The target is a probable molybdenum cofactor guanylyltransferase from unclassified Acidobacteriota, possibly one domain of it: MSGTRTAAAIVAGGRARRFGGQDKGRLIVHGRSIIVRQVEILQRVASDLLVIAGDPARYTDLPVRVVRDRQPDLGAIGGIDTAVHAAPGTHVVVIACDMPFLTSDLLTHLLDLGRDRDGAWVRTDRGVEPLVACYATAARDRIAAFIAAGGRRASALDTVLRMAELASPDLDRFGAPDRLLANVNTPDDYARVQYDPA

The starting design is an 82-residue minibinder: MSDFEEARKLLKKLSYKDKKKVIKKLKEYAKEGKLDPDVLEDIEFLEGISDYLTNEDLDIQVMELLQNEEVLKEAIEIMKEL

This is the structural model for those sequences.
């Protein structure tokens, strides 16, 4: 077991530090903030925890290293790029900060799937989830080159990386995908995650 | 006592309905230019989820909005008038 060679990164977004400052990771779902729940889950997955964000002062309550986005305003691909450049070890788990119900078992499985590849990500009928994934840190130069050539869609990283995919029915063993992968972008999303018991 | 802790104490004393009034007034101030317009989206999101929050969770989410010092100052003035 190479337990000291895996990191995890929560992508909080470069715009989480707006002047009004709603950090979606700080939303309370079922009595706990999303980001606190995520840190607890990731502590069972990785030895080095990162938050990619604009303002380190917002996270002093958490056992994480805050890393500023290397290329702000690129969205998900910028967060992934920052994660693979900042992470120690061979692989980094990368998750979005607005997903309250991810589990340690899911993320450990992605690491297993990606171990002999450039990474692994979840695929659903809506497409790839590049922020429910792991990436090899050895892929950092290829990710940077993809961005330098004008690449912006994180889901297109499989054009330059060998990615394993986790999809139904295998994905379903970790929970119902609509709940497991629920993310909160709108008040309707919030209502769904707050009131859907399972 | 800091302004942040003063706001927390004032907020805790308000009814659920009055807490939503604070959010609504902050939204109007942002639209009127009395607050940095960059906070408007965040206030609107909080307003949109407020009906789904318990009274205690509403306090937590309002205090997250009040991490912005300008919003904090205006919120205190609004709450003192309620």
């Amino acid at each position: 077991m190479s337990g000291t060679r895996t990191a995890a990164a929560i992508v909080a977004g470069g715009r989480a530090r707006r002047f009004g400052g709603q950090d979606k990771g700080r939303l309370i779902v079922h009595g706990r903030s999303i980001i606190v729940r995520q840190v607890e889950i990731l502590q069972r997955v990785a030895s080095d925890l990162l938050v990619i964000a604009g303002d380190p002062a917002r996270y002093t309550d958490l056992p994480v290293r805050v890393v500023r986005d290397r290329q702000p305003d690129l969205g998900a691909i910028g967060g992934i790029d920052t994660a693979v450049h900042a992470a120690p070890g061979t692989h980094v788990v990368v998750i979005a900060c607005d997903m309250p119900f991810l589990t340690s078992d899911l993320l450990t499985h992605l690491l297993d799937l990606g171990r002999d590849r450039d990474g692994a990500w979840v695929r659903t009928d809506r497409g790839v989830e590049p922020l429910v994934a792991c990436y090899a840190t050895a892929a950092r130069d290829r990710i940077a080159a993809f961005i330098a050539a004008g690449g912006r869609r994180a889901s297109a990283l499989d054009t330059v990386l060998r990615m394993a995919e986790l999809a139904s029915p295998d994905l379903d063993r970790f929970g119902a995908p609509d709940r497991l992968l629920a993310n909160v972008n709108t008040p309707d999303d919030y209502a769904r995650v707050q009131y859907d018991p399972a | 006592m800091s302004d942040f802790e003063e706001a927390r104490k004032l907020l805790k004393k308000l009814s659920y309905k009055d807490k939503k009034k604070v959010i609504k007034k902050l939204k109007e101030y942002a639209k009127e230019g009395k607050l940095d317009p960059d906070v408007l989206e965040d206030i609107e999101f909080l307003e949109g989820i407020s009906d789904y929050l318990t009274n205690e969770d509403l306090d937590i989410q309002v205090m997250e909005l009040l991490q912005n010092e300008e919003v904090l100052k205006e919120a205190i003035e609004i709450m003192k008038e309620l």

The site spans target loops around F19–Q22 and L27–G31, helical R26, and a stretch from N185 into the helix bearing P187, Y190 and Q194. The binder meets it mainly with helices 3 and 4. All structures and binding effects here come from computation, not experiment.

## Step 1

For predicted binding, is L53M+D57E an upgrade or a downgrade?

Result: An upgrade. Binder loop residue 53 rests on target Y190 as either leucine or methionine. In helix 4, D57 touches only target I28, whereas the longer E57 also hydrogen-bonds to the G31 backbone and Q194. Reach may explain the gain, though the swaps arrive together. Both enter the working design.

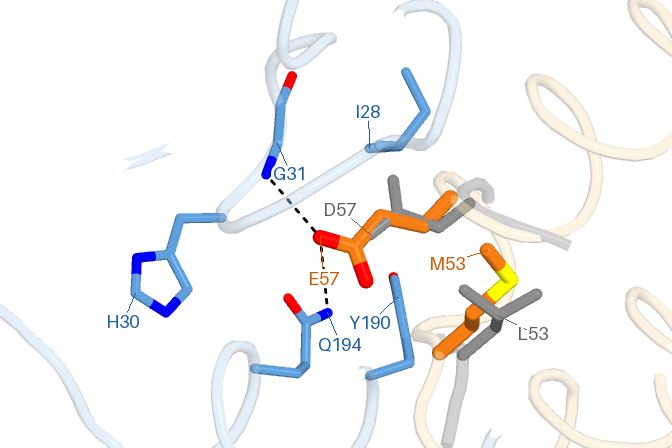
L53M+D57E near target I28, G31, Y190 and Q194, with old side chains gray, new ones orange and target residues blue. Here and below, any dashes link polar atoms that lie close in one sampled model; only those that persist from model to model count as bonds in the text.

## Step 2

Sort F45Y by its prediction: stronger binder, weaker binder, or no change?

Result: Weaker binder. F45, in helix 3, lies against target F19, L27 and N185–P187. Tyrosine loses F19, and binder D42 loses its F19 contact and its hydrogen bond to the G20 backbone. The added hydroxyl probably suits this largely nonpolar patch poorly. F45 stays.

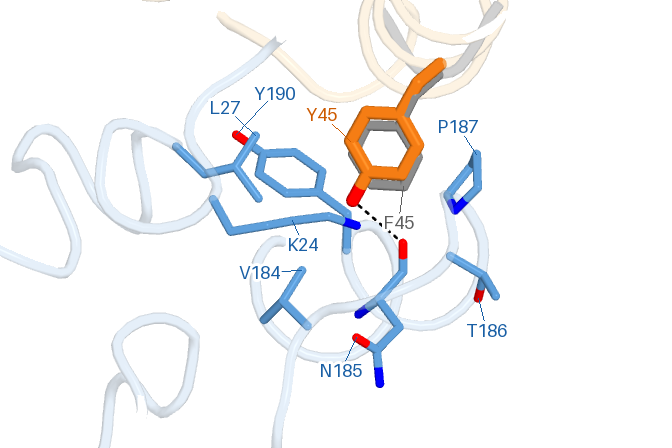
F45Y beside target L27, N185, T186 and P187.

## Step 3

Would modelling prefer I49R+Y52R+L65R over the working design?

Result: No, the working design is predicted to bind far better. In helix 3, I49 covers target P187 and Y190, and Y52 covers Y190, A191 and Y195; L65, in helix 4, only grazes target Q22. The variant has no reliable placement and is dropped. Putting charges on nonpolar surface is a plausible cause.

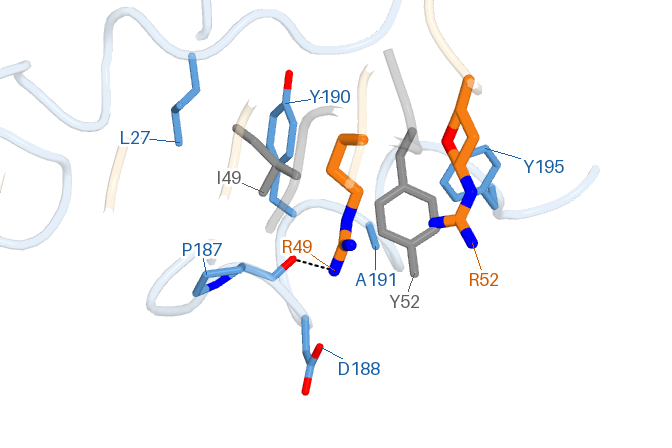
I49R and Y52R near target P187, Y190, A191 and Y195.

## Step 4

Predict the consequence of F45Y+M53H+E57Q for target engagement.

Result: Probably much weaker engagement, with no dependable bound structure. The set repeats the unfavorable tyrosine, puts a more polar residue where M53 meets target Y190, and removes E57's charge. Their shares cannot be separated, and none is kept.

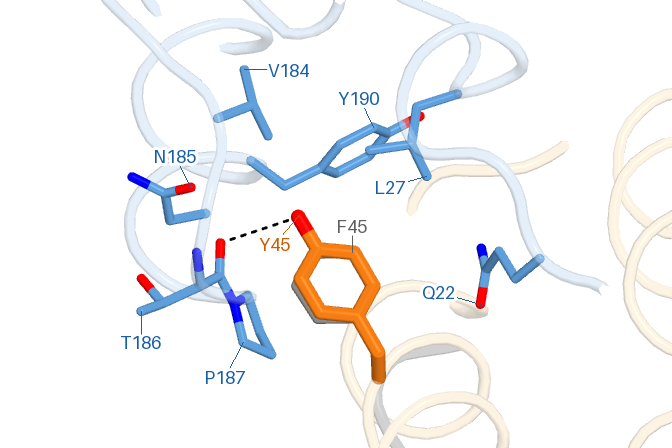
F45Y among target Q22, L27, P187 and Y190.

## Step 5

Suppose we introduce S50M. What happens to predicted binding?

Result: It increases. Neither residue at this helix 3 position touches the target consistently. Elsewhere, binder D38 gains target G20, binder E64 gains a backbone hydrogen bond to target Q22, and binder Q67 loses target R58. Methionine favors helices more than serine does, so the benefit may be indirect. M50 is carried forward.

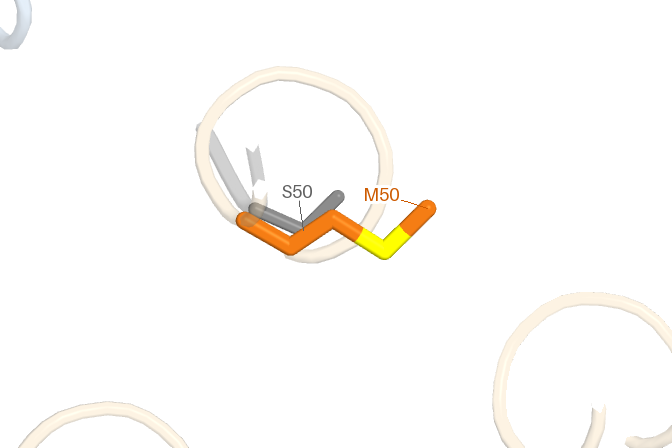
S50M, with no target residue close enough to draw.

## Step 6

Is I49F+M53L a computed upgrade or downgrade for binding?

Result: A large downgrade, leaving the binder without a convincing position. I49 fits against target P187 and Y190, where a phenyl ring may be too bulky. Since M53L merely restores the starting residue beside Y190, suspicion falls on I49F, though it is not tested alone. Both are discarded.

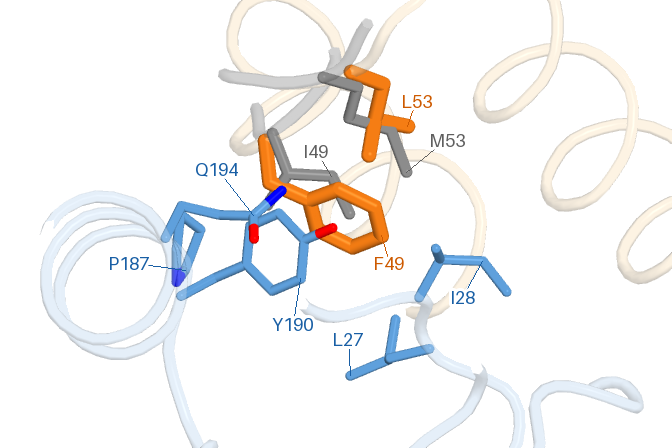
I49F+M53L near target L27, P187 and Y190.

## Step 7

Which predicted bin fits D42V+F45Q+E57K: stronger, weaker, or unchanged?

Result: Much weaker, and no bound arrangement can be trusted. D42, in helix 3, hydrogen-bonds to the target's G20 and G21 backbone, which a valine side chain cannot do. Glutamine removes F45's ring, and lysine turns E57's hydrogen-bond acceptor into a donor. Any could contribute; the working design stands.

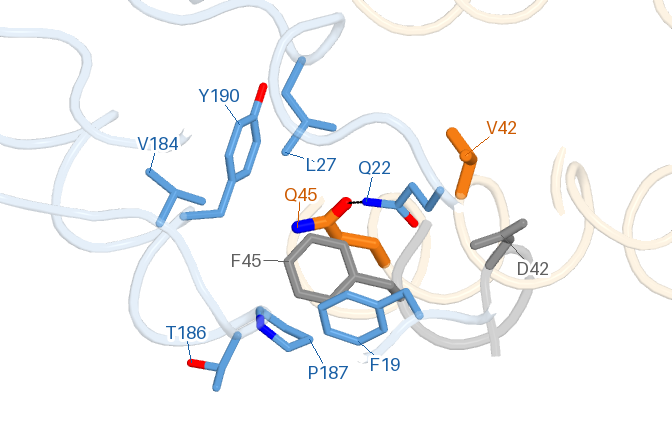
D42V and F45Q near target F19, Q22, L27 and P187.

## Step 8

Would E41K be preferred over the working design for engaging the target?

Result: No, the two are predicted to bind about equally. In helix 3, lysine keeps glutamate's contact with target G20 but loses its hydrogen bond to that backbone. This bond appears dispensable, even with the charge reversed. E41 stays.

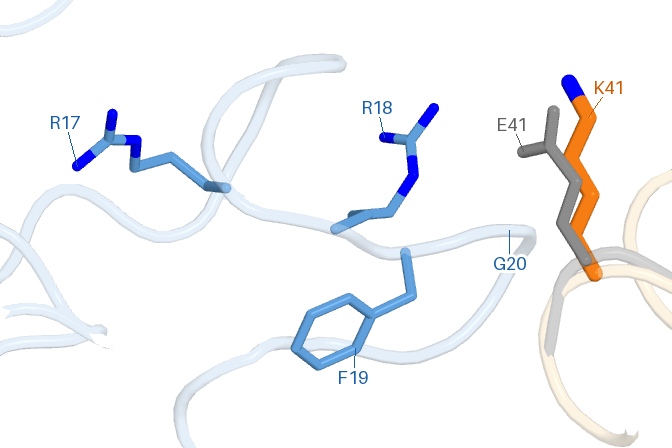
E41K beside target R17, R18, F19 and G20.

## Step 9

Predict how F4R+G48A+Q67K affects engagement.

Result: Probably stronger engagement. In helix 3, G48 scarcely reaches target P187, while alanine's methyl settles against it and may also steady the helix. Position 4, in helix 1, has no lasting target contact either way. In helix 4, Q67 brushes target R58, while K67 sits near the like-charged R26. Alanine is the likeliest contributor but is not isolated. All three are kept.

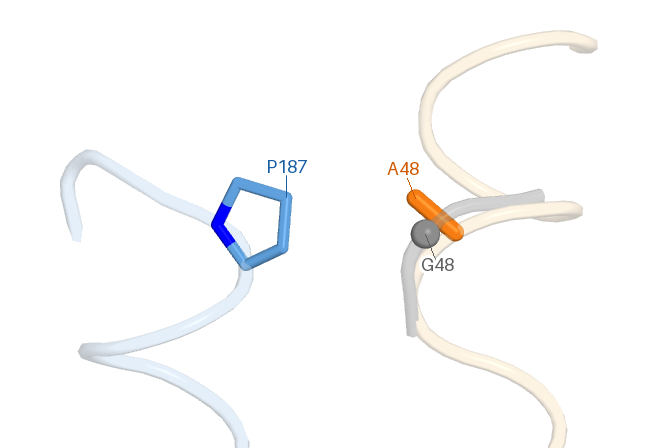
G48A next to target P187.

## Step 10

We introduce E41M+D42N+E64G. What is binding expected to do?

Result: It decreases. M41 only skims target R17 and G20. N42 still touches G20 and Q22 but lacks D42's hydrogen bonds to the G21 and Q22 backbone. In helix 4, glycine gives up E64's contacts with target R26 and Q22 and may loosen the helix. Given step 8, positions 42 and 64 seem the likelier causes. None is kept.

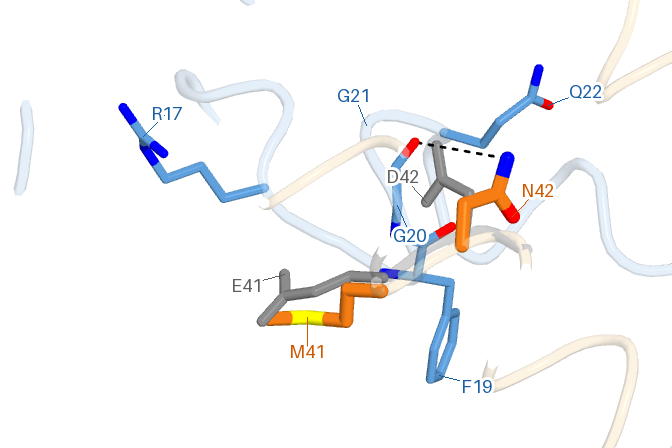
E41M and D42N along target R17 and F19–Q22.

## Step 11

Does D38E+F45P upgrade or downgrade modelled binding?

Result: It is a large downgrade, with no credible docking. D38, in helix 3, lies against target G20 and G21, and glutamate lengthens it. Proline removes F45's ring and tends to break helices, making it the stronger suspect. Both are dropped.

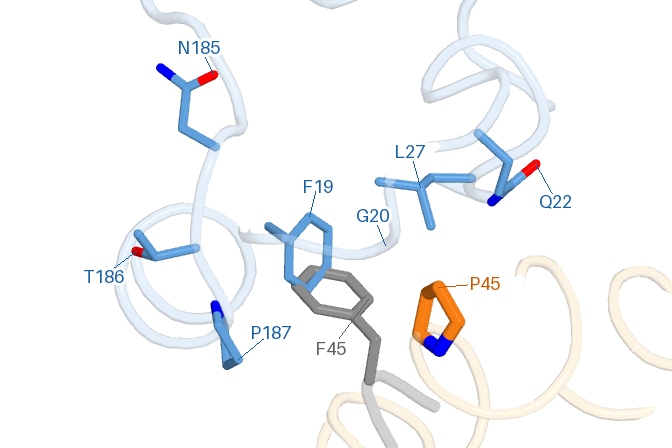
F45P facing target F19, L27, T186 and P187.

## Step 12

Sort F45I+M53W+I60V by expected binding: stronger, weaker, or no change?

Result: Much weaker, with the binder's placement uncertain. Isoleucine may not fill F45's space, tryptophan may crowd target Y190, and valine shortens the helix 4 side chain resting on target I28. All three remain hydrophobic, so shape seems to matter too. The working design is unchanged.

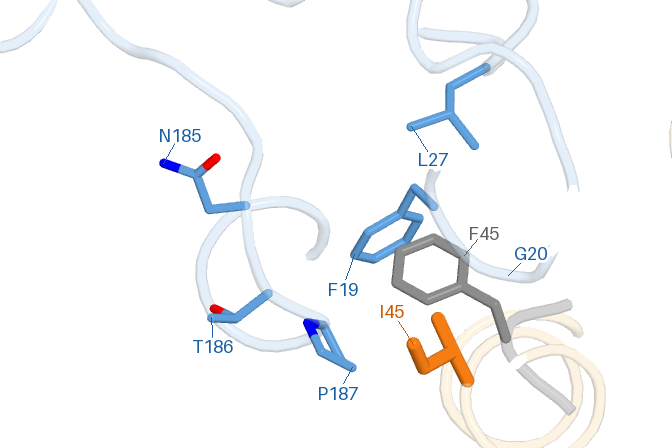
F45I near target F19, L27 and N185–P187.

## Step 13

Would the predictions favor E57D over the working design?

Result: No, the working design is expected to bind better. Aspartate keeps the contact with target I28 and hydrogen bonds to the H30 and G31 backbone, but loses the packing against G31 and the bond to Q194. With charge unchanged, this points to length, supporting the reading of step 1. E57 stays.

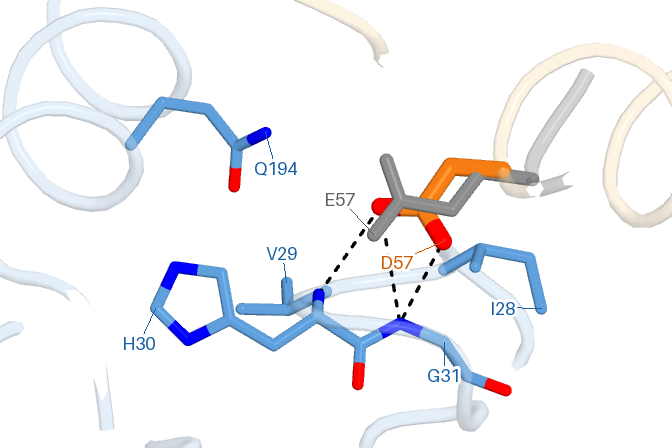
E57D beside target I28, H30, G31 and Q194.

## Step 14

What consequence for engagement do you predict from D42K+A48K+I49D?

Result: Probably much weaker engagement, in a different pose. Neither lysine holds the target, so D42's backbone bonds and A48's contact with target P187 disappear. Residue 49 leaves P187 and Y190 for a salt bridge with target R26 and a hydrogen bond to S33. These evidently do not compensate, and the set is dropped.

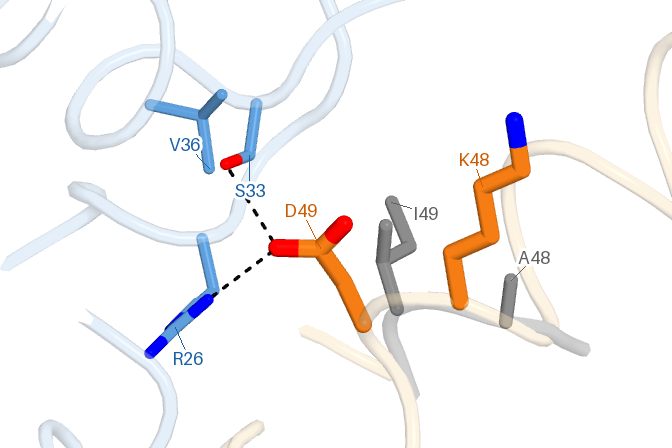
A48K and I49D near target R26, S33 and V36, with the old binder laid onto the new pose.

## Step 15

Suppose we introduce Y16F+P37E+D59N. What happens to computed binding?

Result: It increases. These positions, in helices 2, 3 and 4 respectively, make no persistent target contact before or after, and binder E64 loses its backbone hydrogen bond to target Q22. The contacts do not explain the gain. All three are kept.

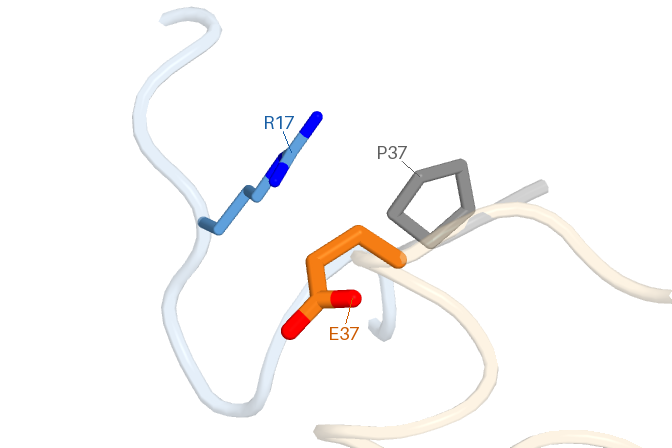
P37E near target R17.

## What the target wants

The best design overall, predicted to bind far better than the start and with a confidently modelled interface, is: MSDREEARKLLKKLSFKDKKKVIKKLKEYAKEGKLDEDVLEDIEFLEAIMDYMTNEELNIQVMELLKNEEVLKEAIEIMKEL

It carries F4R+Y16F+P37E+G48A+S50M+L53M+D57E+D59N+Q67K.

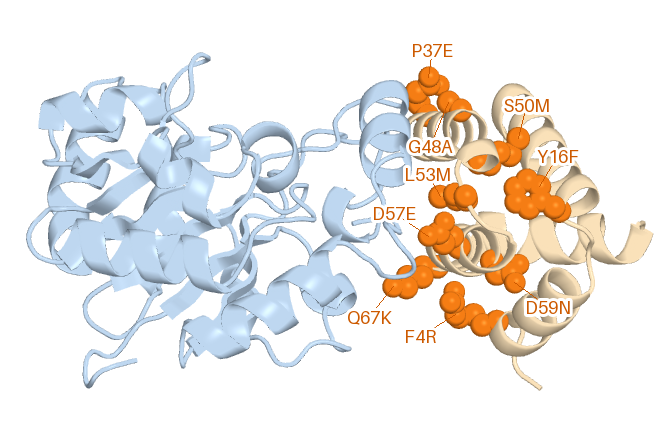
The whole final complex, target pale blue and binder pale orange, with side chains that differ from the start as orange spheres.

The predictions favor a well-fitted nonpolar center: binder F45 against target F19, L27 and P187, small A48 on P187, and I49, Y52 and M53 around Y190. Beside it, binder I60 and Q61 hold target I28, and E64 meets R26.

They also favor two acidic anchors: D42 at the target's G21–Q22 backbone, and E57, long enough to bridge the H30–G31 backbone and Q194. Single swaps support F45 and E57 directly; the other interface preferences rest on contacts and grouped swaps. Position 41 tolerates lysine, and positions without target contact, such as 50, can still help.

The predictions argue against tyrosine at 45 and aspartate at 57 and, less specifically, against combinations that put charge, large aromatic replacements or proline into the center, or strip the anchors of their carboxylates.